# Fitting a minibinder to a DNA-methyltransferase

How can a helix settle against a surface that mixes bulky aromatic rings, small residues and charged arginines? It has to cover nonpolar patches without crowding them or leaving polar groups unpartnered. A site on a DNA-methyltransferase from Actinomycetes poses this problem for an 81-residue minibinder. All structures here are computed models, and all binding outcomes are predictions drawn from them.

Target sequence, possibly one domain of the enzyme: MVTTDEQIERVRELVASVPAGRVATYGDIAGAAGLSSARTVGWIMRTDSADLPWHRVVPASGRPASHLARRQLARLELEGVPISGDRIDLTRARHRFPPGSGEHGGEPRADDE

Starting binder: DSPAAIADAQDKIMAMSFPMTFLIDQLLKDNPDLSDDDRKSIKDAKAEFEKIVSDAEDDPTPTVASVEKARSDAIEAFKDI

The two are predicted to dock like this:
């Protein structure tokens, strides 16, 4: 996996642009950044996202997996993101990145669900 | 330790933990042919990671040092994975 400073800054910019009340998937950010894999977004965010609205980046299933899911969902609910049970309503909440971002083929790791 | 410094440390451990959980879940999903032993090792490391992060969040008297140690320990849970 190769990440450049330009890729890191682009991912950070995209995450920072997701407004309260909206979410984006790891795959959405990868596509908008011109990256082939949602894993690259995950790796960048693991190390360099503390100053960003990281809780607004979610798996494509809309259902965060793990013991920590309740904390992410609680933050999103306070921001007005529609949630049914443990599933985020991506149809209503998904942020659309502006055109001109690199649309890259296929959902990276289509198993975000 | 200032309240701002503690909050910054807490943001860093939480900012790491959500994408790390995503990465672990993707690893398990993307590799259905893992041996039972390897799959168990990854799941055990994930459980340890989640416990370390959860214990740090539940700490009634956090310090920068304790939160930074928890973040370092959580990373260490995956050292051999």
């Amino acid at each position: 996996m190769v990440t450049t400073d330009e890729q890191i800054e682009r991912v950070r910019e995209l995450v920072a642009s997701v407004p309260a009340g909206r979410v984006a998937t790891y795959g959405d950010i990868a596509g908008a950044a011109g990256l082939s894999s949602a894993r690259t977004v995950g790796w960048i965010m693991r190390t360099d996202s503390a100053d960003l609205p990281w809780h607004r980046v979610v798996p494509a299933s809309g259902r965060p997996a793990s013991h920590l899911a309740r904390r992410q969902l609680a933050r999103l609910e306070l921001e007005g993101v529609p949630i049914s049970g443990d599933r985020i309503d991506l149809t209503r909440a998904r942020h659309r990145f502006p055109p001109g971002s690199g649309e890259h083929g296929g959902e990276p790791r289509a198993d975000d669900e | 330790d200032s309240p701002a410094a503690i909050a910054d440390a807490q943001d860093k451990i939480m900012a790491m933990s959500f994408p790390m959980t995503f990465l672990i879940d993707q690893l398990l999903k993307d590799n259905p042919d893992l041996s039972d032993d390897d799959r168990k090792s990854i799941k055990d490391a994930k459980a340890e990671f989640e416990k370390i992060v959860s214990d740090a969040e539940d700490d009634p008297t956090p310090t920068v040092a304790s939160v930074e140690k928890a973040r370092s320990d959580a990373i260490e849970a995956f050292k051999d994975i």

Each mutation is made in the binder and judged against the best design so far, initially the starting sequence.

## 1. F22M

Q: Would you expect F22M to loosen the binder's hold on the target?

A: Yes, the predicted hold is far looser, so Phe22 stays. This helix 1 residue rests against target Tyr26 and Ala38, whereas the mutant cannot be placed reliably. A flexible methionine is probably a poor substitute for a flat ring here.

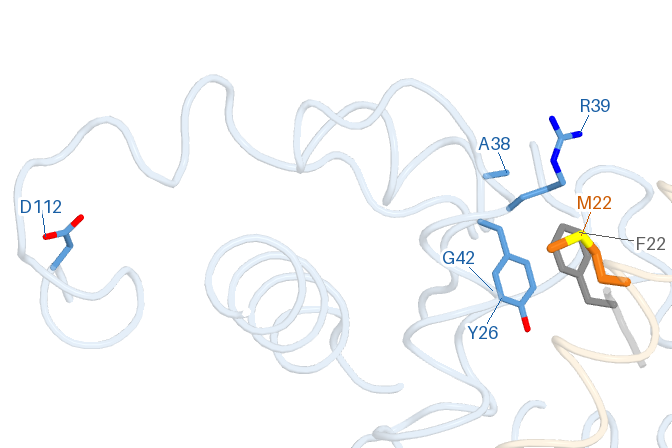
F22M near target Tyr26 and Ala38, with the old side chain gray, the new one orange and target residues blue. Each close-up shows one of several predicted models, with close polar atoms joined by dashes; a bond that most other predictions lack is treated as absent in the text.

## 2. A15L

Q: How is binding affected by A15L?

A: Negatively, in the prediction, and the mutation is dropped. Ala15, on binder helix 1, nestles against target Ala50 and Trp54. Leucine yields no dependable binding arrangement, perhaps because its branched side chain needs more room.

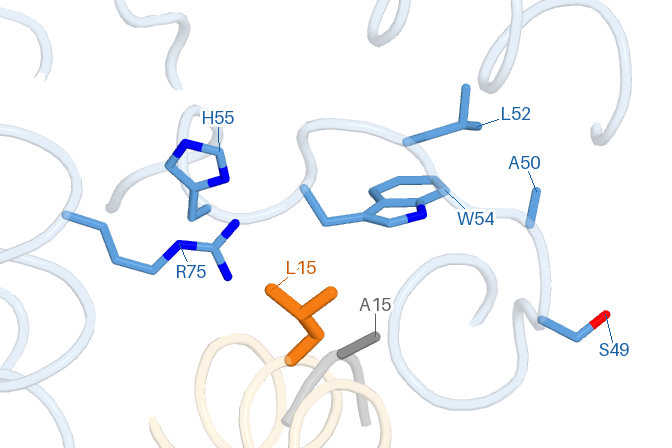
A15L beside target Ser49, Ala50 and Trp54.

## 3. E50Y

Q: Suppose E50Y is introduced. What happens to binding?

A: Predicted binding decreases, so the binder keeps Glu50. This helix 2 residue touches target His67. Tyrosine preserves that contact and adds a hydrogen bond to the histidine's backbone, so the contacts do not explain the decline.

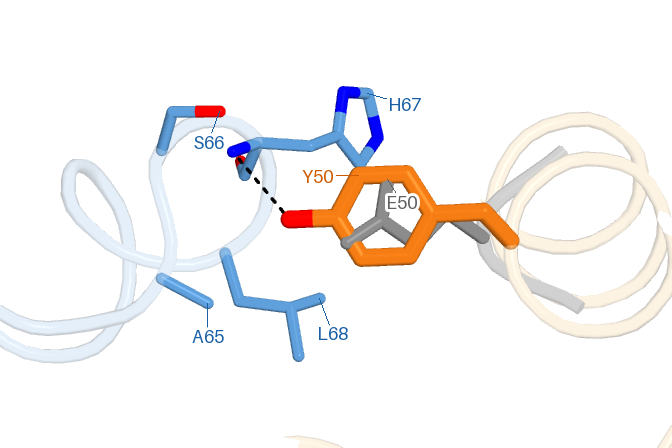
E50Y near target Ser66 and His67.

## 4. F22Y

Q: Would you expect F22Y to weaken the binder's grip?

A: No, the modeled grip is about the same, and Phe22 is retained. Tyrosine still meets target Tyr26, though no longer Ala38. Taken with the methionine mutant, this suggests that the aromatic ring matters and a hydroxyl adds little.

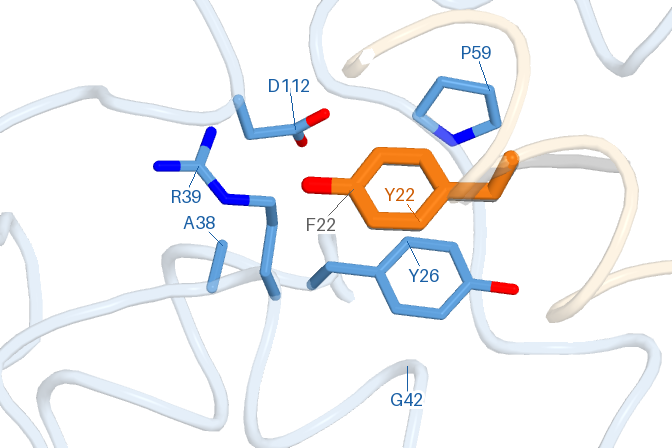
F22Y with target Tyr26, Ala38 and Pro59.

## 5. A15M

Q: What effect does A15M have on binding?

A: A negative one is predicted, and binder Ala15 remains. Its fit against target Ala50 and Trp54 gives way to an uncertain placement. Methionine is more flexible than leucine but may still be too large.

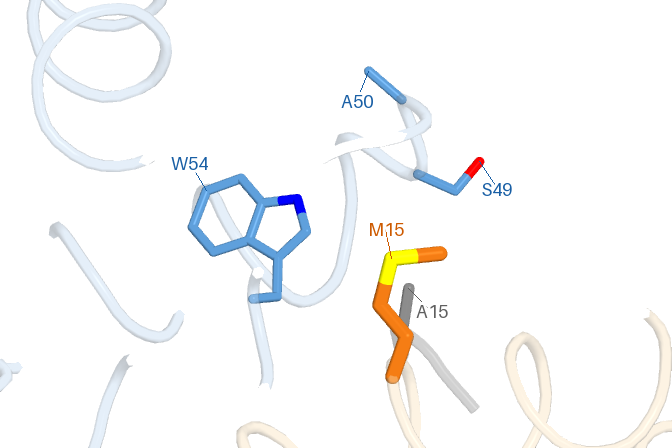
A15M beside target Ser49, Ala50 and Trp54.

## 6. E50D

Q: If E50D is introduced, what happens to binding?

A: Predicted binding stays roughly level, and the mutation is not kept. Like glutamate, the shorter aspartate lies against target His67, and it also forms a hydrogen bond there. Either acid seems acceptable, with no evident reward for the added bond.

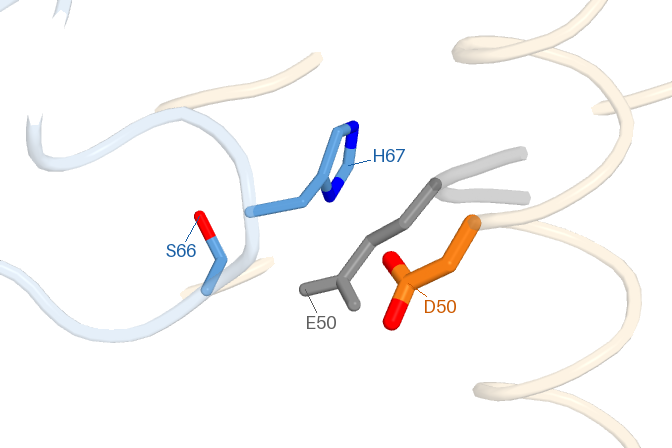
E50D near target Ser66 and His67.

## 7. A15S

Q: Would you expect A15S to loosen the hold?

A: Yes, the computed hold loosens, and the binder again keeps Ala15. Serine touches target Ala50 and Trp54 just as alanine does, so the contacts alone give no reason. Burying a hydroxyl may be costly, suggesting that this position needs to be nonpolar as well as small.

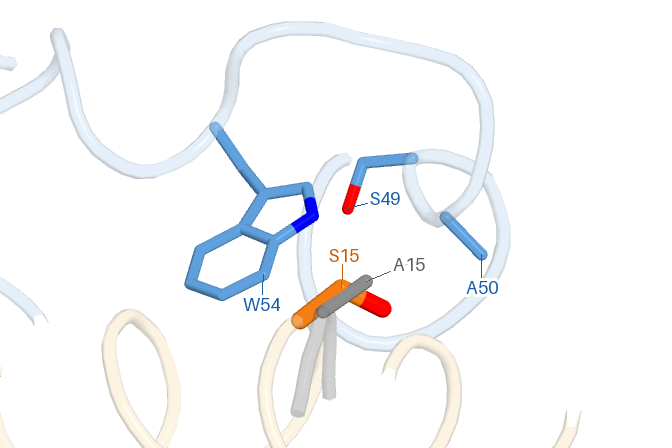
A15S beside target Ser49, Ala50 and Trp54.

## 8. D11E

Q: How is binding affected by D11E?

A: Positively, by prediction, and this mutant becomes the best design so far. On binder helix 1, Asp11 only grazes target Ala50 and Trp54. Glu11 lies against Trp54, hydrogen-bonds to it and forms a salt bridge with target Arg75. The extra methylene plausibly brings the carboxylate within reach. Binder Phe22 also gains contact with target Gly42.

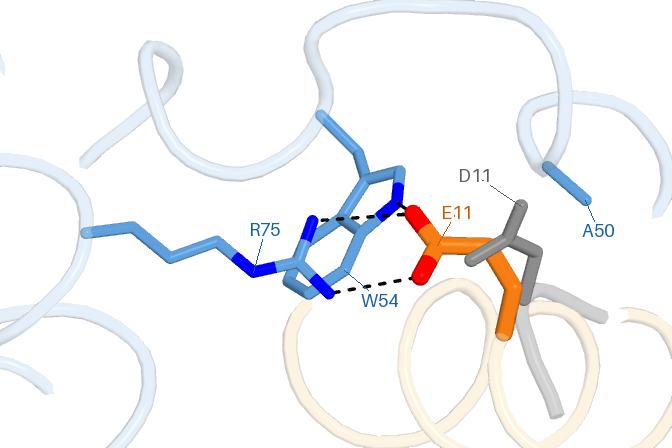
D11E with target Ala50, Trp54 and Arg75.

## 9. P19S

Q: Suppose P19S is added. What happens to binding?

A: Modeled binding decreases, so Pro19 stays in binder helix 1. Its ring sits against target Gly42, Met45 and Arg46. Serine loses Gly42, and binder Thr21 parts from target Ser66. Although proline often disrupts helices, its compact nonpolar ring appears to suit this spot.

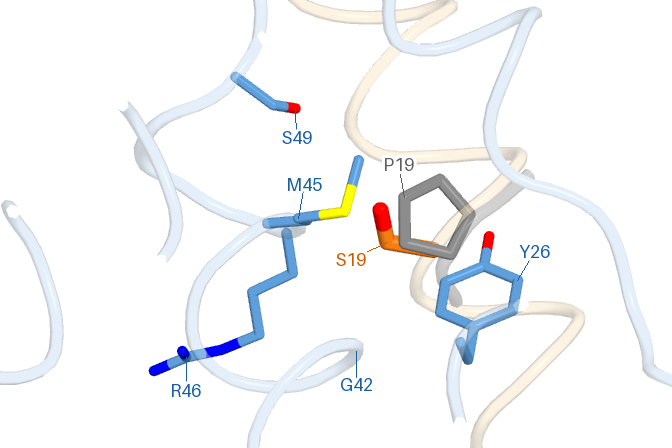
P19S near target Gly42, Met45 and Arg46.

## 10. D58E

Q: Would you expect D58E to loosen the binder's hold?

A: No, the predicted hold is essentially unchanged, and Asp58 is retained. Neither acid at this helix 2 position makes lasting contact with the target, so extra length probably offers nothing.

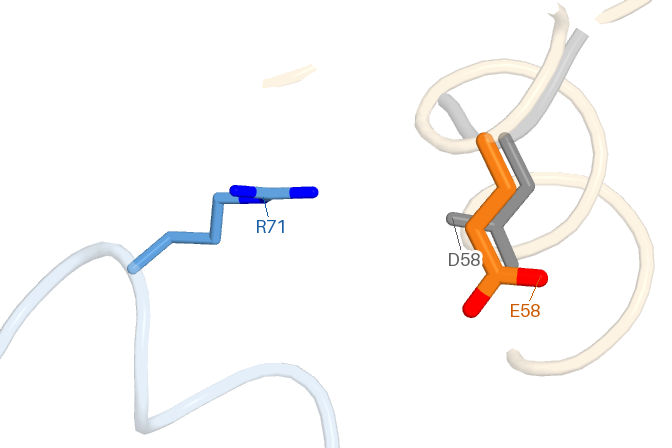
D58E with target Arg71.

## 11. T21Y

Q: How does T21Y affect binding?

A: Hardly at all in the model, so it is not carried forward. Thr21, on binder helix 1, touches target Ser66, while tyrosine also reaches Ala65 and Leu68. A backbone hydrogen bond appears between binder Ala15 and target Ser49, but binder Phe22 loses target Gly42. These changes may offset one another.

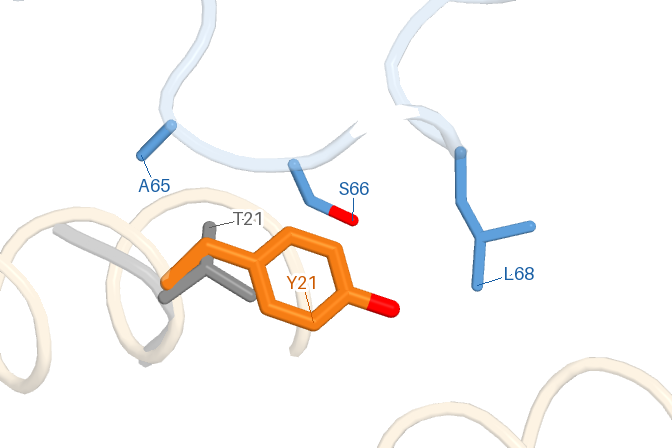
T21Y beside target Ala65, Ser66 and Leu68.

## 12. L23Y

Q: If L23Y is introduced, what happens to binding?

A: Predicted binding increases greatly, and L23Y joins D11E in the best design so far. Leu23, on binder helix 1, contacts target Arg39, Gly42 and Trp43, while Tyr23 contacts Met1, Arg39 and Trp43. Its broad ring may suit the flat arginine and tryptophan groups better. Elsewhere, binder Thr21 gains target Ala65, binder Leu27 gains target Arg39, and binder Phe22 trades target Gly42 for Pro59.

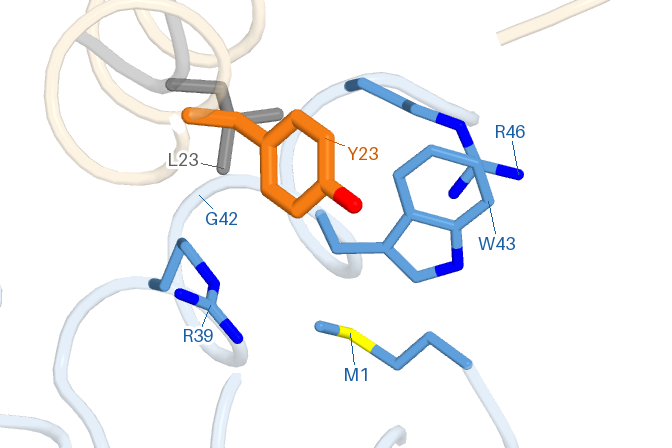
L23Y among target Met1, Arg39, Gly42 and Trp43.

## 13. M16E

Q: Would you expect M16E to weaken the grip?

A: Yes, the modeled grip weakens, so Met16 stays in binder helix 1. Both side chains lie against target Arg46. Glutamate also touches target Thr47 and hydrogen-bonds to the Asp48 backbone, while binder Thr21 loses target Ala65. Stripping water from a charge near another acid may cost more than the new contacts return.

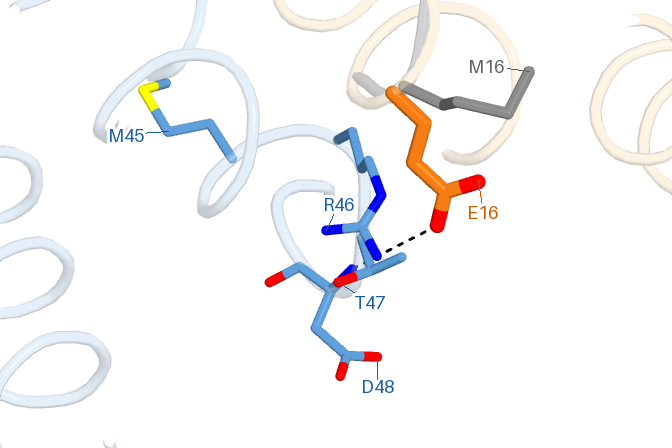
M16E near target Arg46, Thr47 and Asp48.

## 14. A15W

Q: How is binding affected by A15W?

A: Very negatively, by prediction, and the mutation is dropped. Binder Ala15 fits against target Ser49, Ala50 and Trp54, but tryptophan meets His55, Arg71 and Arg75 as the binder shifts. Binder Lys12, Met16 and Pro19 pick up target Asp51, Ala50 and Trp54, respectively, while binder Glu11 and Met14 lose Trp54, hydrogen bond included. The large ring apparently pushes the helix out of place.

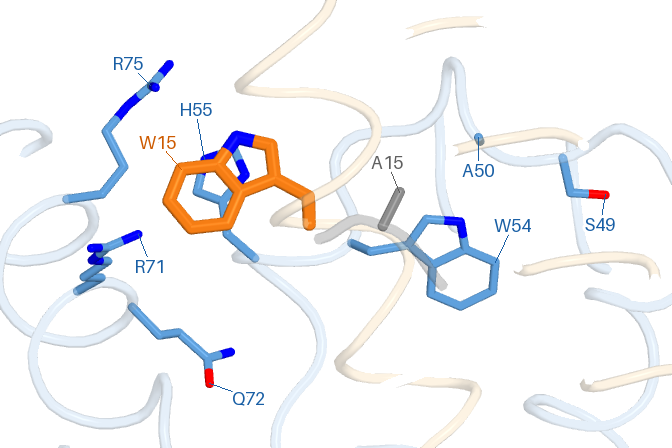
A15W with target Ala50, Trp54, His55, Arg71 and Arg75.

## 15. F18A

Q: Suppose F18A is introduced. What happens to binding?

A: Computed binding increases, and F18A is carried forward. Phe18, on binder helix 1, touches target Trp54, Ser66, Leu68, Ala69 and Gln72, whereas alanine keeps only Trp54. Binder Met14 also loses target Arg71. However, binder Ser17 now hydrogen-bonds to target His67, binder Thr21 touches that histidine, and binder Pro19 reaches target Tyr26. Removing bulk may let the helix settle more favorably.

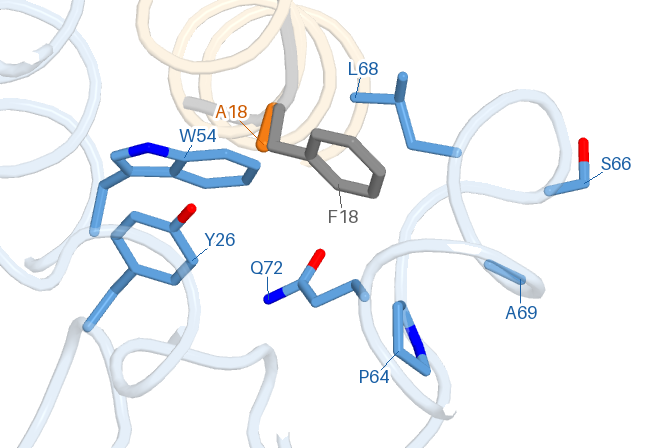
F18A near target Trp54, Ser66, Leu68 and Gln72.

## 16. D8A

Q: Would you expect D8A to loosen the hold?

A: No, the predicted hold stays about the same, and the binder keeps Asp8. Neither side chain at this helix 1 position consistently reaches the target, which probably explains the indifference.

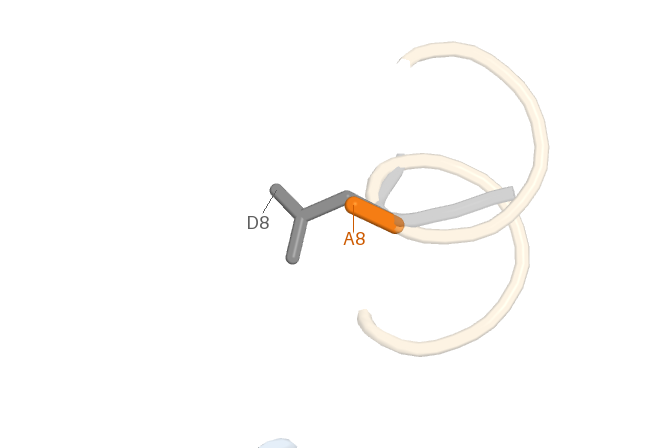
D8A, with no target residue close enough to be drawn.

## What this target wants

The best design overall carries D11E, F18A and L23Y. Its interface is modeled with confidence, and it is predicted to bind far better than the starting binder.

Final binder: DSPAAIADAQEKIMAMSAPMTFYIDQLLKDNPDLSDDDRKSIKDAKAEFEKIVSDAEDDPTPTVASVEKARSDAIEAFKDI

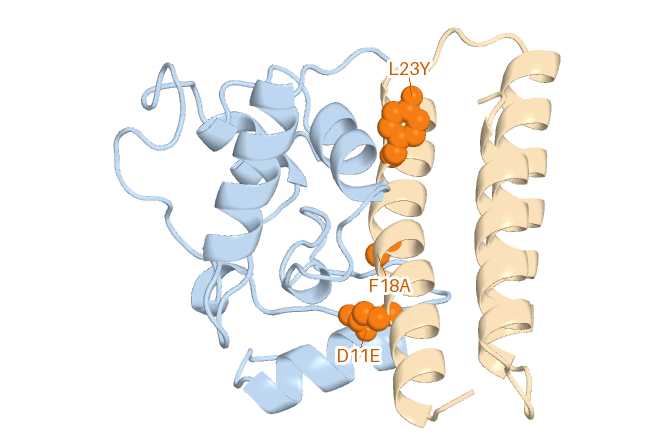
The whole final complex, with the target pale blue, the binder pale orange and the side chains changed by D11E, F18A and L23Y as orange spheres.

The predictions favor an interface carried mainly by binder helix 1. Around target Trp54, they prefer alanine at binder positions 15 and 18, plus a glutamate at 11 long enough to reach target Arg75. Farther along the binder, they favor methionine over glutamate at 16, proline at 19, an aromatic ring at 22 against target Tyr26, and tyrosine at 23 against target Arg39 and Trp43. On helix 2, either acid serves at position 50, beside target His67.

They disfavor bulk or a hydroxyl at binder position 15, phenylalanine at 18, serine at 19, methionine at 22 and tyrosine at 50. The mutations tried at 8, 21 and 58 make little difference. Overall, the models appear to reward side chains that let the whole helix fit, and extra contacts alone do not ensure stronger predicted binding.